User: The target is a phosphoesterase from Bacillota, possibly just one domain of it, and the binder is a nanobody.

Target sequence: MRILVVSDTHRDGSALRRAVLCQPQAQVVIHLGDGADEASEVRLLHPGKMFLQVCGNCDWGSSLPREGDIVLEHRKIFYTHGHLYGVKYGMEKVKEAARARKADVVLFGHTHRALTEYDRGLYVMNPGSLCGGGATYGILDITDAGIVTNIIKLPDR

Starting design: QVQLQESGGGLVQAGGSLRLSCAGSGRSLSDFYVAWFRQAPGKEREFVSSIDFIENKLVYRDSVKGRFTIARDNAANAVYLQMNSLKPEDTAVYYCAAVDYLDGDLYWGQGTQVTVSS

Folding the sequences together gives this model.
Amino acid sequence: MRILVVSDTHRDGSALRRAVLCQPQAQVVIHLGDGADEASEVRLLHPGKMFLQVCGNCDWGSSLPREGDIVLEHRKIFYTHGHLYGVKYGMEKVKEAARARKADVVLFGHTHRALTEYDRGLYVMNPGSLCGGGATYGILDITDAGIVTNIIKLPDR
Amino acid sequence: QVQLQESGGGLVQAGGSLRLSCAGSGRSLSDFYVAWFRQAPGKEREFVSSIDFIENKLVYRDSVKGRFTIARDNAANAVYLQMNSLKPEDTAVYYCAAVDYLDGDLYWGQGTQVTVSS
């Protein structure tokens, strides 16, 4: 199963639409916040895909949940924007929250800094910001062979 | 840029058929992910069908599956929605949308009215 992971789109609907079209085999799209309006629009364009969304600190008035978890291919994925866990100051709190949920993967955004990490059985990914120049997104591949995380740069136009 | 113009709407009795057209100008529609949406009075705009020219993949809303067919005509630079076995609940303004594969820009047509009388 391929999962498209995006965050911090900050009204760049064109970047989001483009990222989804670049990954046609992604069955699931996870939007980690700061872009609720454009995420909802792209969901309507692709009703055959599962969209999972959380609100970020800039998604004022949104009814979206602040965080979530899901089991896909027998792996537990914890996803959050990250602002509630102080991710700008370190990852220890968000990792603790993921471990408390017995998650295999933690996904967060907010920092606009793409990263991947493996830490004592926990896969960690921030897809970066999918907005403007230098936009990035994440790919999470889950198979019987394991979990693979990748950061992809959206080519400049 | 692309300009989209819908046509082929009208009044039809239940069980009848209509063929909608989304004509593109300025650019080839083969450069776009093309979708049909509809909006009934007082309701949210909803997805009806789409065609992905790169993967040649067709998608349909469940309620229209088996009754509606999306197709392309590259020579006419158009995408069609063949609507058969029409029901009163299909009454809406039908819109064409196009997403540019290159830059992700979204374009809308002005819509065409479909009215299905019982």

How does this design sit on the target?

Advisor: All structures here are computed, as is every judgment that a mutation strengthens, weakens or preserves binding. Numbering is sequential along each chain, not by an antibody scheme.

The nanobody covers a largely helical patch. Its CDR1 residue Tyr33 and framework residues Phe37 and Phe47 lie over the target's Leu21, Leu44, Leu45, His46 and Pro47, while Glu55 in CDR2 meets the target's Pro24. CDR3 runs past the target's Ser14, Arg17, Arg18, Leu21 and Arg157, mixing side-chain contacts with backbone hydrogen bonds. Each round is compared with the template, meaning the best design so far.

User: How does the binder's Tyr33→Phe variant bind compared with the starting design?

Advisor: It is predicted to bind more tightly and becomes the template. Both rings rest against the target's Leu21 and His46, but tyrosine also hydrogen-bonds to the backbone of Leu45. That bond may not repay the cost of taking a hydroxyl out of water beside a greasy patch.

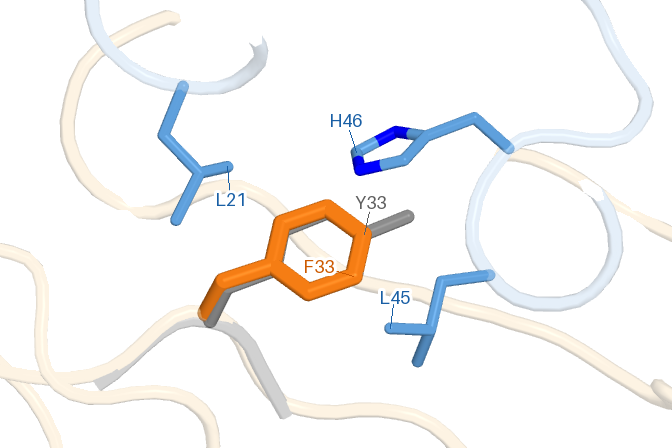
Tyr33→Phe beside the target's Leu21, Leu45 and His46, with the old side chain gray, the new one orange and target residues blue. Throughout, dashed lines are the polar contacts of just the one model drawn; the text goes by what most predictions agree on, which may be fewer bonds.

User: Can Glu55→Val be regarded as beneficial?

Advisor: Yes, the prediction is that it helps, so it joins Phe33 in the template. This CDR2 position touches the target's Pro24 before and after. Proline's ring offers a carboxylate no charge or hydrogen-bond donor, so nonpolar valine is plausibly the better partner.

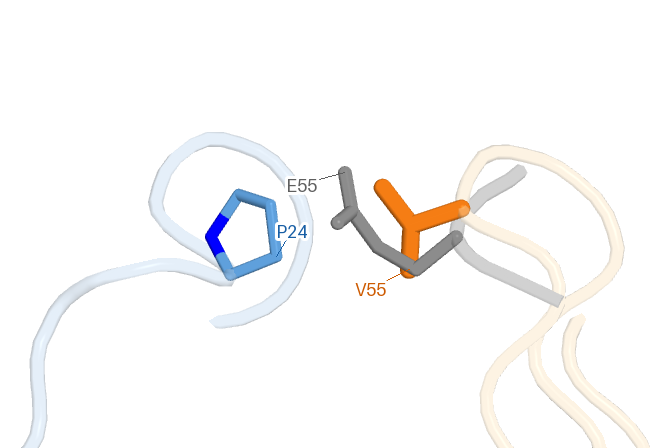
Glu55→Val beside the target's Pro24.

User: Does the Leu106→Phe variant lose affinity?

Advisor: Yes, much of its predicted affinity is lost, and leucine stays. In CDR3, Leu106 leans on the target's Arg17. Phenylalanine keeps that contact and also reaches Glu41 and Leu45. More contact need not mean a better fit, and the rigid ring may crowd this spot.

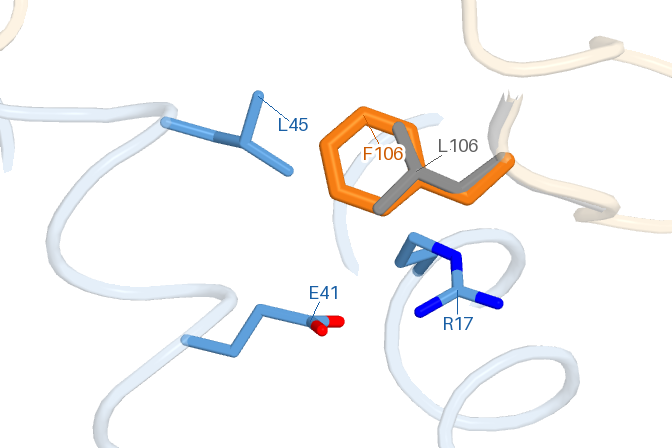
Leu106→Phe with the target's Arg17, Glu41 and Leu45.

User: Gain, loss or no change from Tyr101→Asp?

Advisor: A large predicted loss, so it is dropped. Tyr101 in CDR3 covers the target's Leu21, whereas the aspartate variant cannot be placed reliably on the target. A short, charged side chain is probably a poor substitute for a ring against leucine.

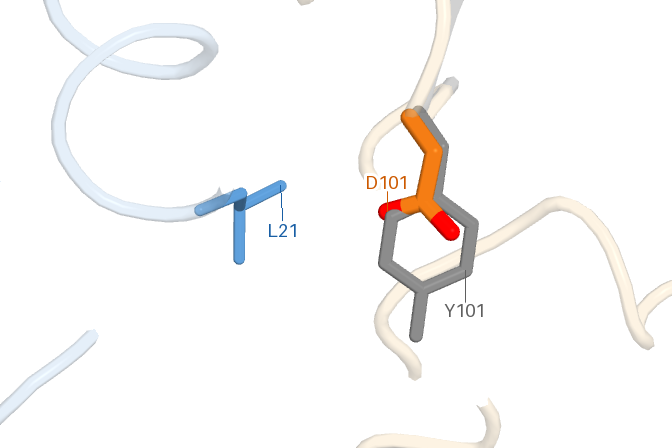
Tyr101→Asp near the target's Leu21.

User: How does the Ser28→Thr variant compare with the template?

Advisor: Its modelled binding is about the same, and the template keeps serine. Neither residue at this CDR1 position makes lasting contact with the target, so the added methyl group seems to have little to act on.

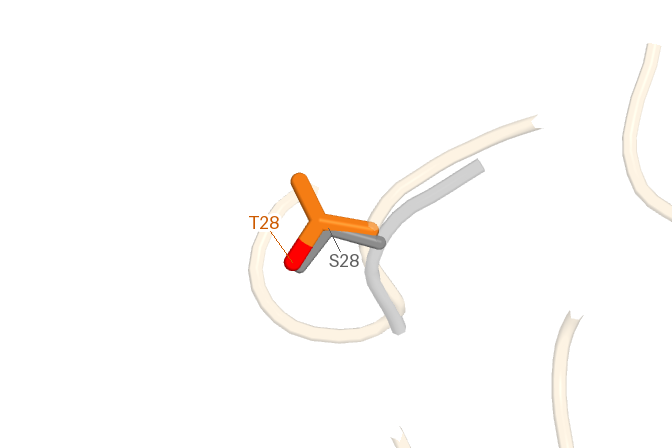
Ser28→Thr, with no target residue close enough to be drawn.

User: Is Tyr101→Phe beneficial?

Advisor: No, it is predicted to be detrimental, and tyrosine stays. Both rings lie against the target's Leu21, so the contacts don't explain the difference. The hydroxyl appears useful here, although removing the same group helped at position 33.

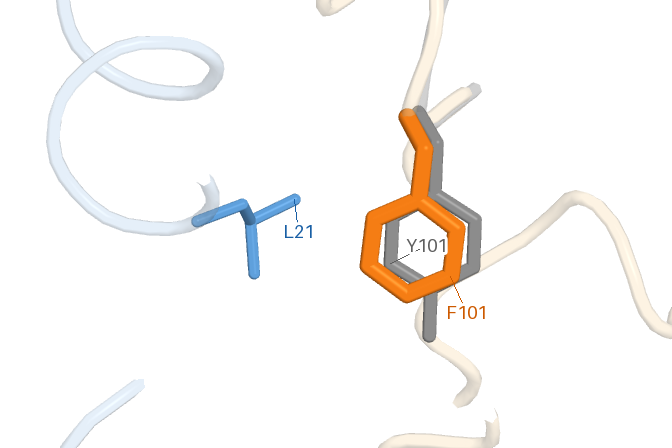
Tyr101→Phe beside the target's Leu21.

User: Does Phe33→Leu cost affinity?

Advisor: Yes, computed affinity falls sharply, so phenylalanine remains. Its ring spans the target's Leu21 and His46, while the leucine variant has no dependable binding arrangement. Being hydrophobic seems insufficient here: the position probably needs the broad, flat face that tyrosine and phenylalanine share.

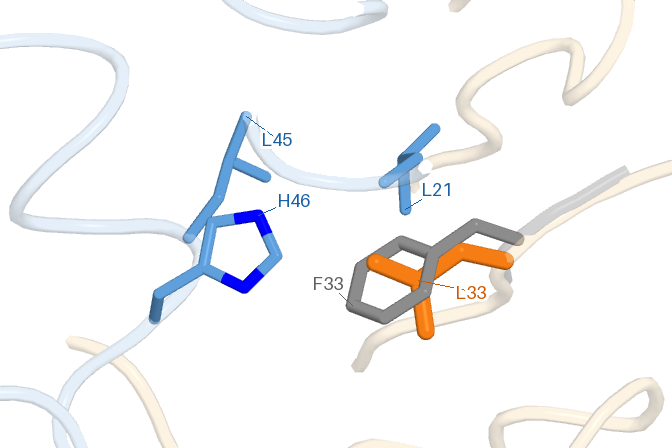
Phe33→Leu near the target's Leu21, Leu45 and His46.

User: Gain, loss or no change from Asp52→Asn?

Advisor: A predicted loss, and aspartate is kept. Asp52 in CDR2 only grazes the target's Leu21, and asparagine grazes Leu21 and Pro24. Such light contacts don't account for the result. The carboxylate may instead help organize the binder's own loops.

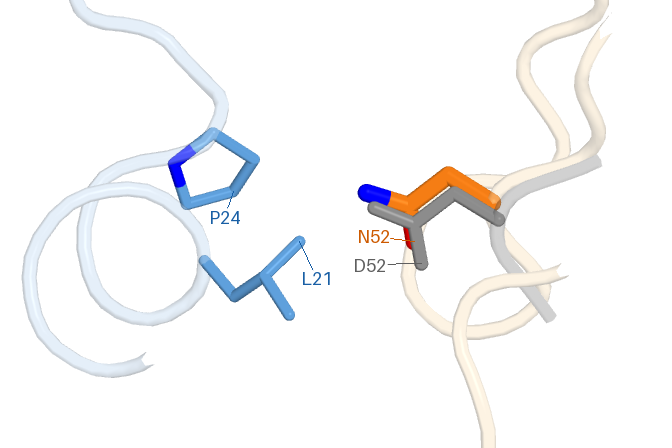
Asp52→Asn with the target's Leu21 and Pro24.

User: How does the Asp103→Thr variant bind relative to the template?

Advisor: About equally well in the prediction, so the template is unchanged. Asp103 in CDR3 rests against the target's Arg157, while threonine just brushes Ser14, Arg18 and Arg157. Despite the nearby arginines, the negative charge appears dispensable.

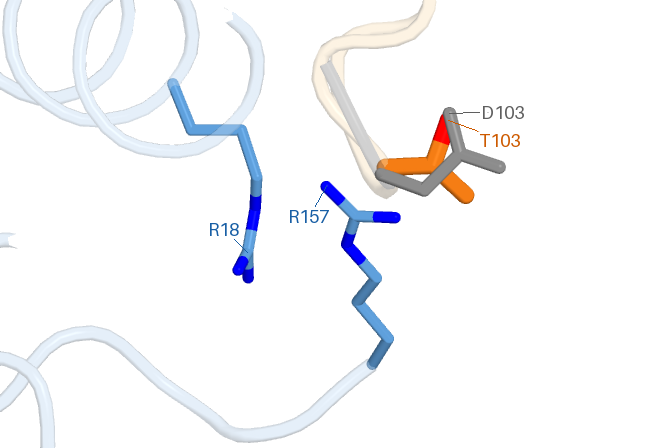
Asp103→Thr with the target's Arg18 and Arg157.

User: Would Leu106→Tyr count as beneficial?

Advisor: No, it is predicted to be strongly detrimental and is discarded. Leucine sits against the target's Arg17, but with tyrosine the complex cannot be modelled with confidence. Together with the phenylalanine result, this suggests that an aromatic ring is too bulky or too rigid here.

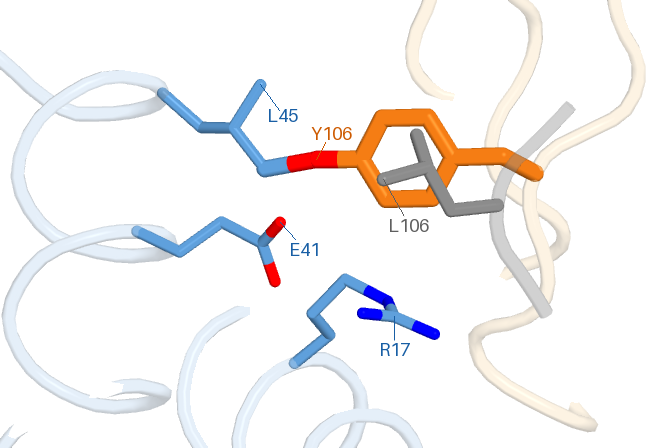
Leu106→Tyr near the target's Arg17, Glu41 and Leu45.

User: Does the Asp105→Gly variant lose affinity?

Advisor: No, predicted affinity is roughly preserved, though without a gain the template keeps aspartate. In the template, this CDR3 residue hydrogen-bonds to the target's Ser14. Glycine loses that bond and only skims Ser14 and Arg17. The bond may add little because water can satisfy the same groups.

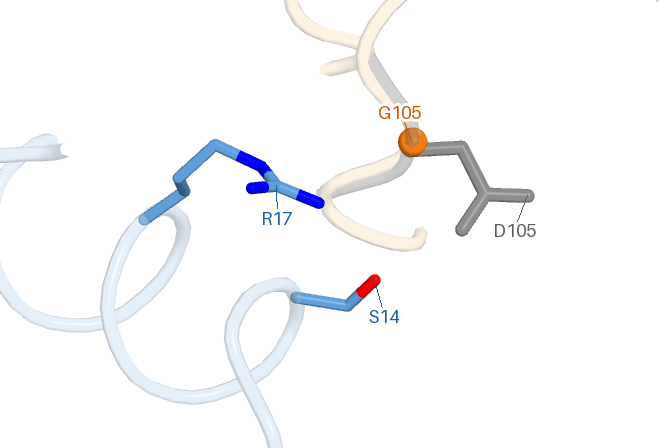
Asp105→Gly with the target's Ser14 and Arg17.

User: Gain, loss or no change from Tyr101→Val?

Advisor: A computed loss, so valine is not adopted. Tyrosine's firm contact with the target's Leu21 gives way to glancing contacts with Arg18 and Leu21. Valine is nonpolar but probably too short to cover the same surface.

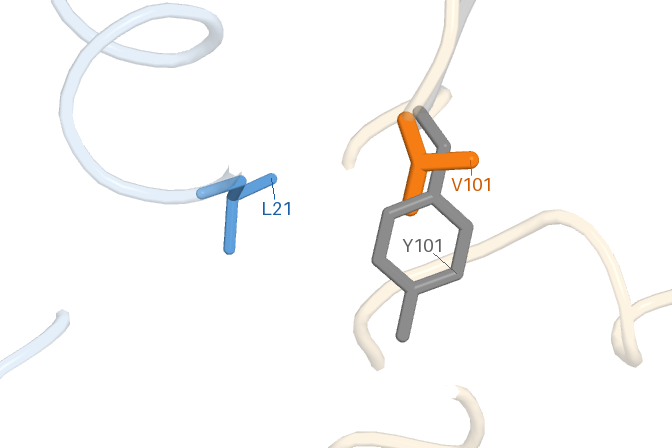
Tyr101→Val near the target's Leu21.

User: How does the Leu102→Asp variant compare?

Advisor: It is expected to bind much as the template does, and leucine stays. Either residue at this CDR3 position hydrogen-bonds to the target's Arg18 through its own backbone. That likely explains why such a different side chain matters so little.

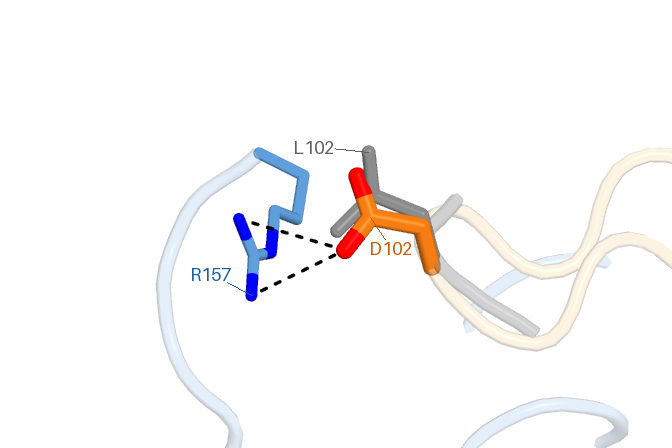
Leu102→Asp with the target's Arg157.

User: Can Gly104→Gln be considered beneficial?

Advisor: No, the prediction is a severe setback, and glycine is retained. The backbone of Gly104 in CDR3 hydrogen-bonds to the target's Arg17, and the glutamine variant finds no convincing placement. There may be no room for a side chain, or the loop may need a bend that glycine makes most easily.

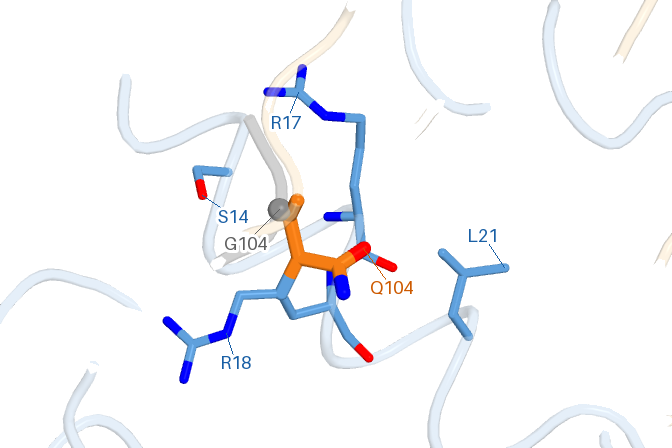
Gly104→Gln near the target's Ser14, Arg17, Arg18 and Leu21.

User: Is affinity lost with Gly104→Asn?

Advisor: Yes, the predicted loss is large, so glycine stays again. No trustworthy model of the complex emerges, leaving the backbone bond to the target's Arg17 in doubt. Asparagine is shorter than glutamine and often tolerates glycine-like bends, so lack of space looks the likelier explanation for both.

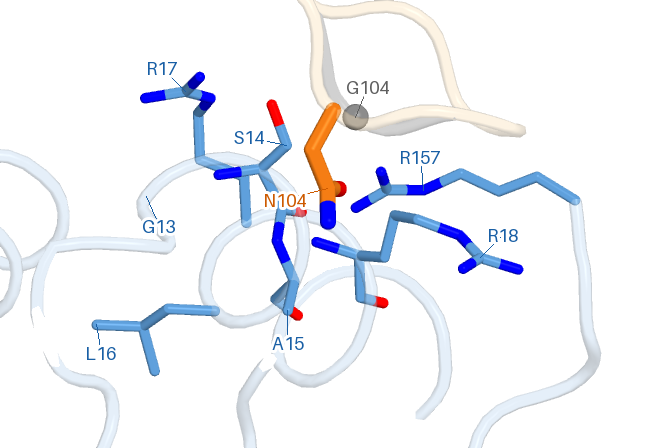
Gly104→Asn laid onto the template's pose, with the target's Gly13 through Arg18 and Arg157.

User: Gain, loss or no change from Tyr101→Ile?

Advisor: A large modelled loss, and tyrosine remains. Like valine, isoleucine makes only faint contact with the target's Arg18 and Leu21, suggesting that a branched side chain cannot stand in for the ring. The contacts don't show why it fares worse than valine.

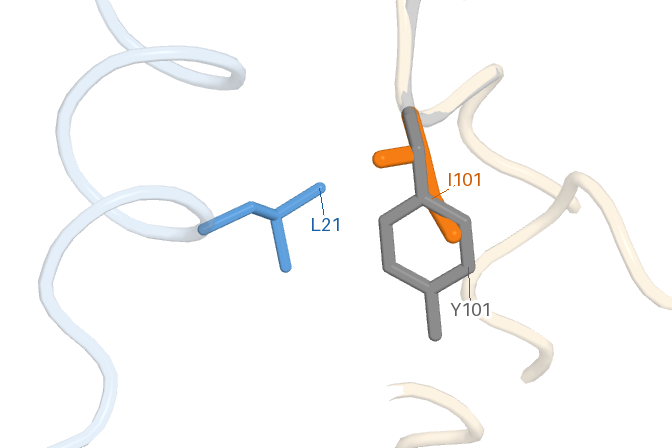
Tyr101→Ile near the target's Leu21.

User: How does the Asp52→Gly variant bind compared with the template?

Advisor: Far more weakly, according to the prediction, so it is not carried forward. Aspartate has only marginal contact with the target's Leu21, yet without it the binder's position becomes uncertain. As with asparagine, the cause may lie within the binder, with glycine perhaps loosening CDR2 further.

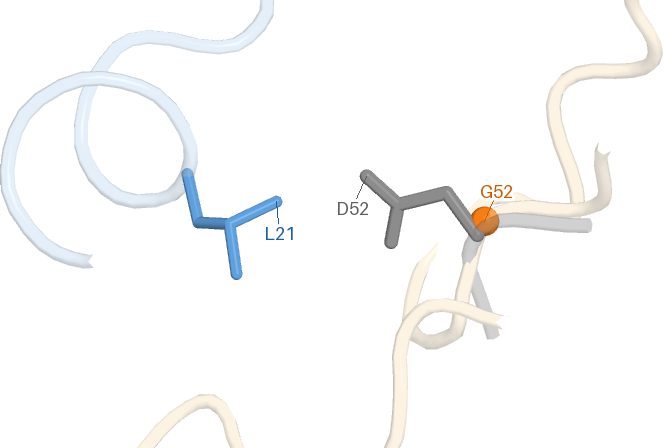
Asp52→Gly near the target's Leu21.

User: Which design is best overall?

Advisor: The one carrying Tyr33→Phe and Glu55→Val. It is predicted to bind far better than the starting design, and its interface is modelled with confidence.

Final design: QVQLQESGGGLVQAGGSLRLSCAGSGRSLSDFFVAWFRQAPGKEREFVSSIDFIVNKLVYRDSVKGRFTIARDNAANAVYLQMNSLKPEDTAVYYCAAVDYLDGDLYWGQGTQVTVSS

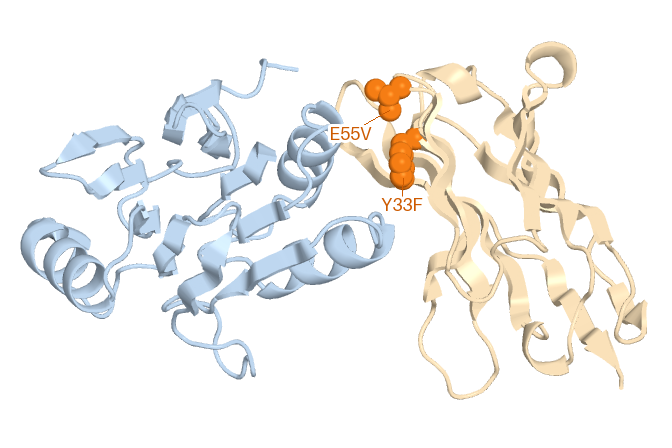
The whole final complex, with the target pale blue, the binder pale orange and the side chains that differ from the start as orange spheres.

User: What does this target want from a binder?

Advisor: The predictions favor nonpolar cover for the target's Leu21, Pro24 and neighbouring surface. On the binder, that means phenylalanine at 33 against Leu21 and His46, valine at 55 against Pro24, and tyrosine, hydroxyl included, at 101 against Leu21. The binder's Phe37, Phe47 and Val99 complete this surface, though no round tests them.

Around the target's Arg17 and Arg18, the predictions favor a close-fitting CDR3 that makes backbone hydrogen bonds, with glycine at 104 and leucine at 106. They also favor keeping the binder's Asp52, despite its slight contact. Binder positions 28, 102, 103 and 105 each tolerate the substitution tried, and adding or removing an acidic side chain at the last three makes little predicted difference.

The changes to avoid are replacing the ring at 33 or 101 with an aliphatic or charged side chain, adding a side chain at 104, putting an aromatic ring at 106, and giving up the carboxylate at 52.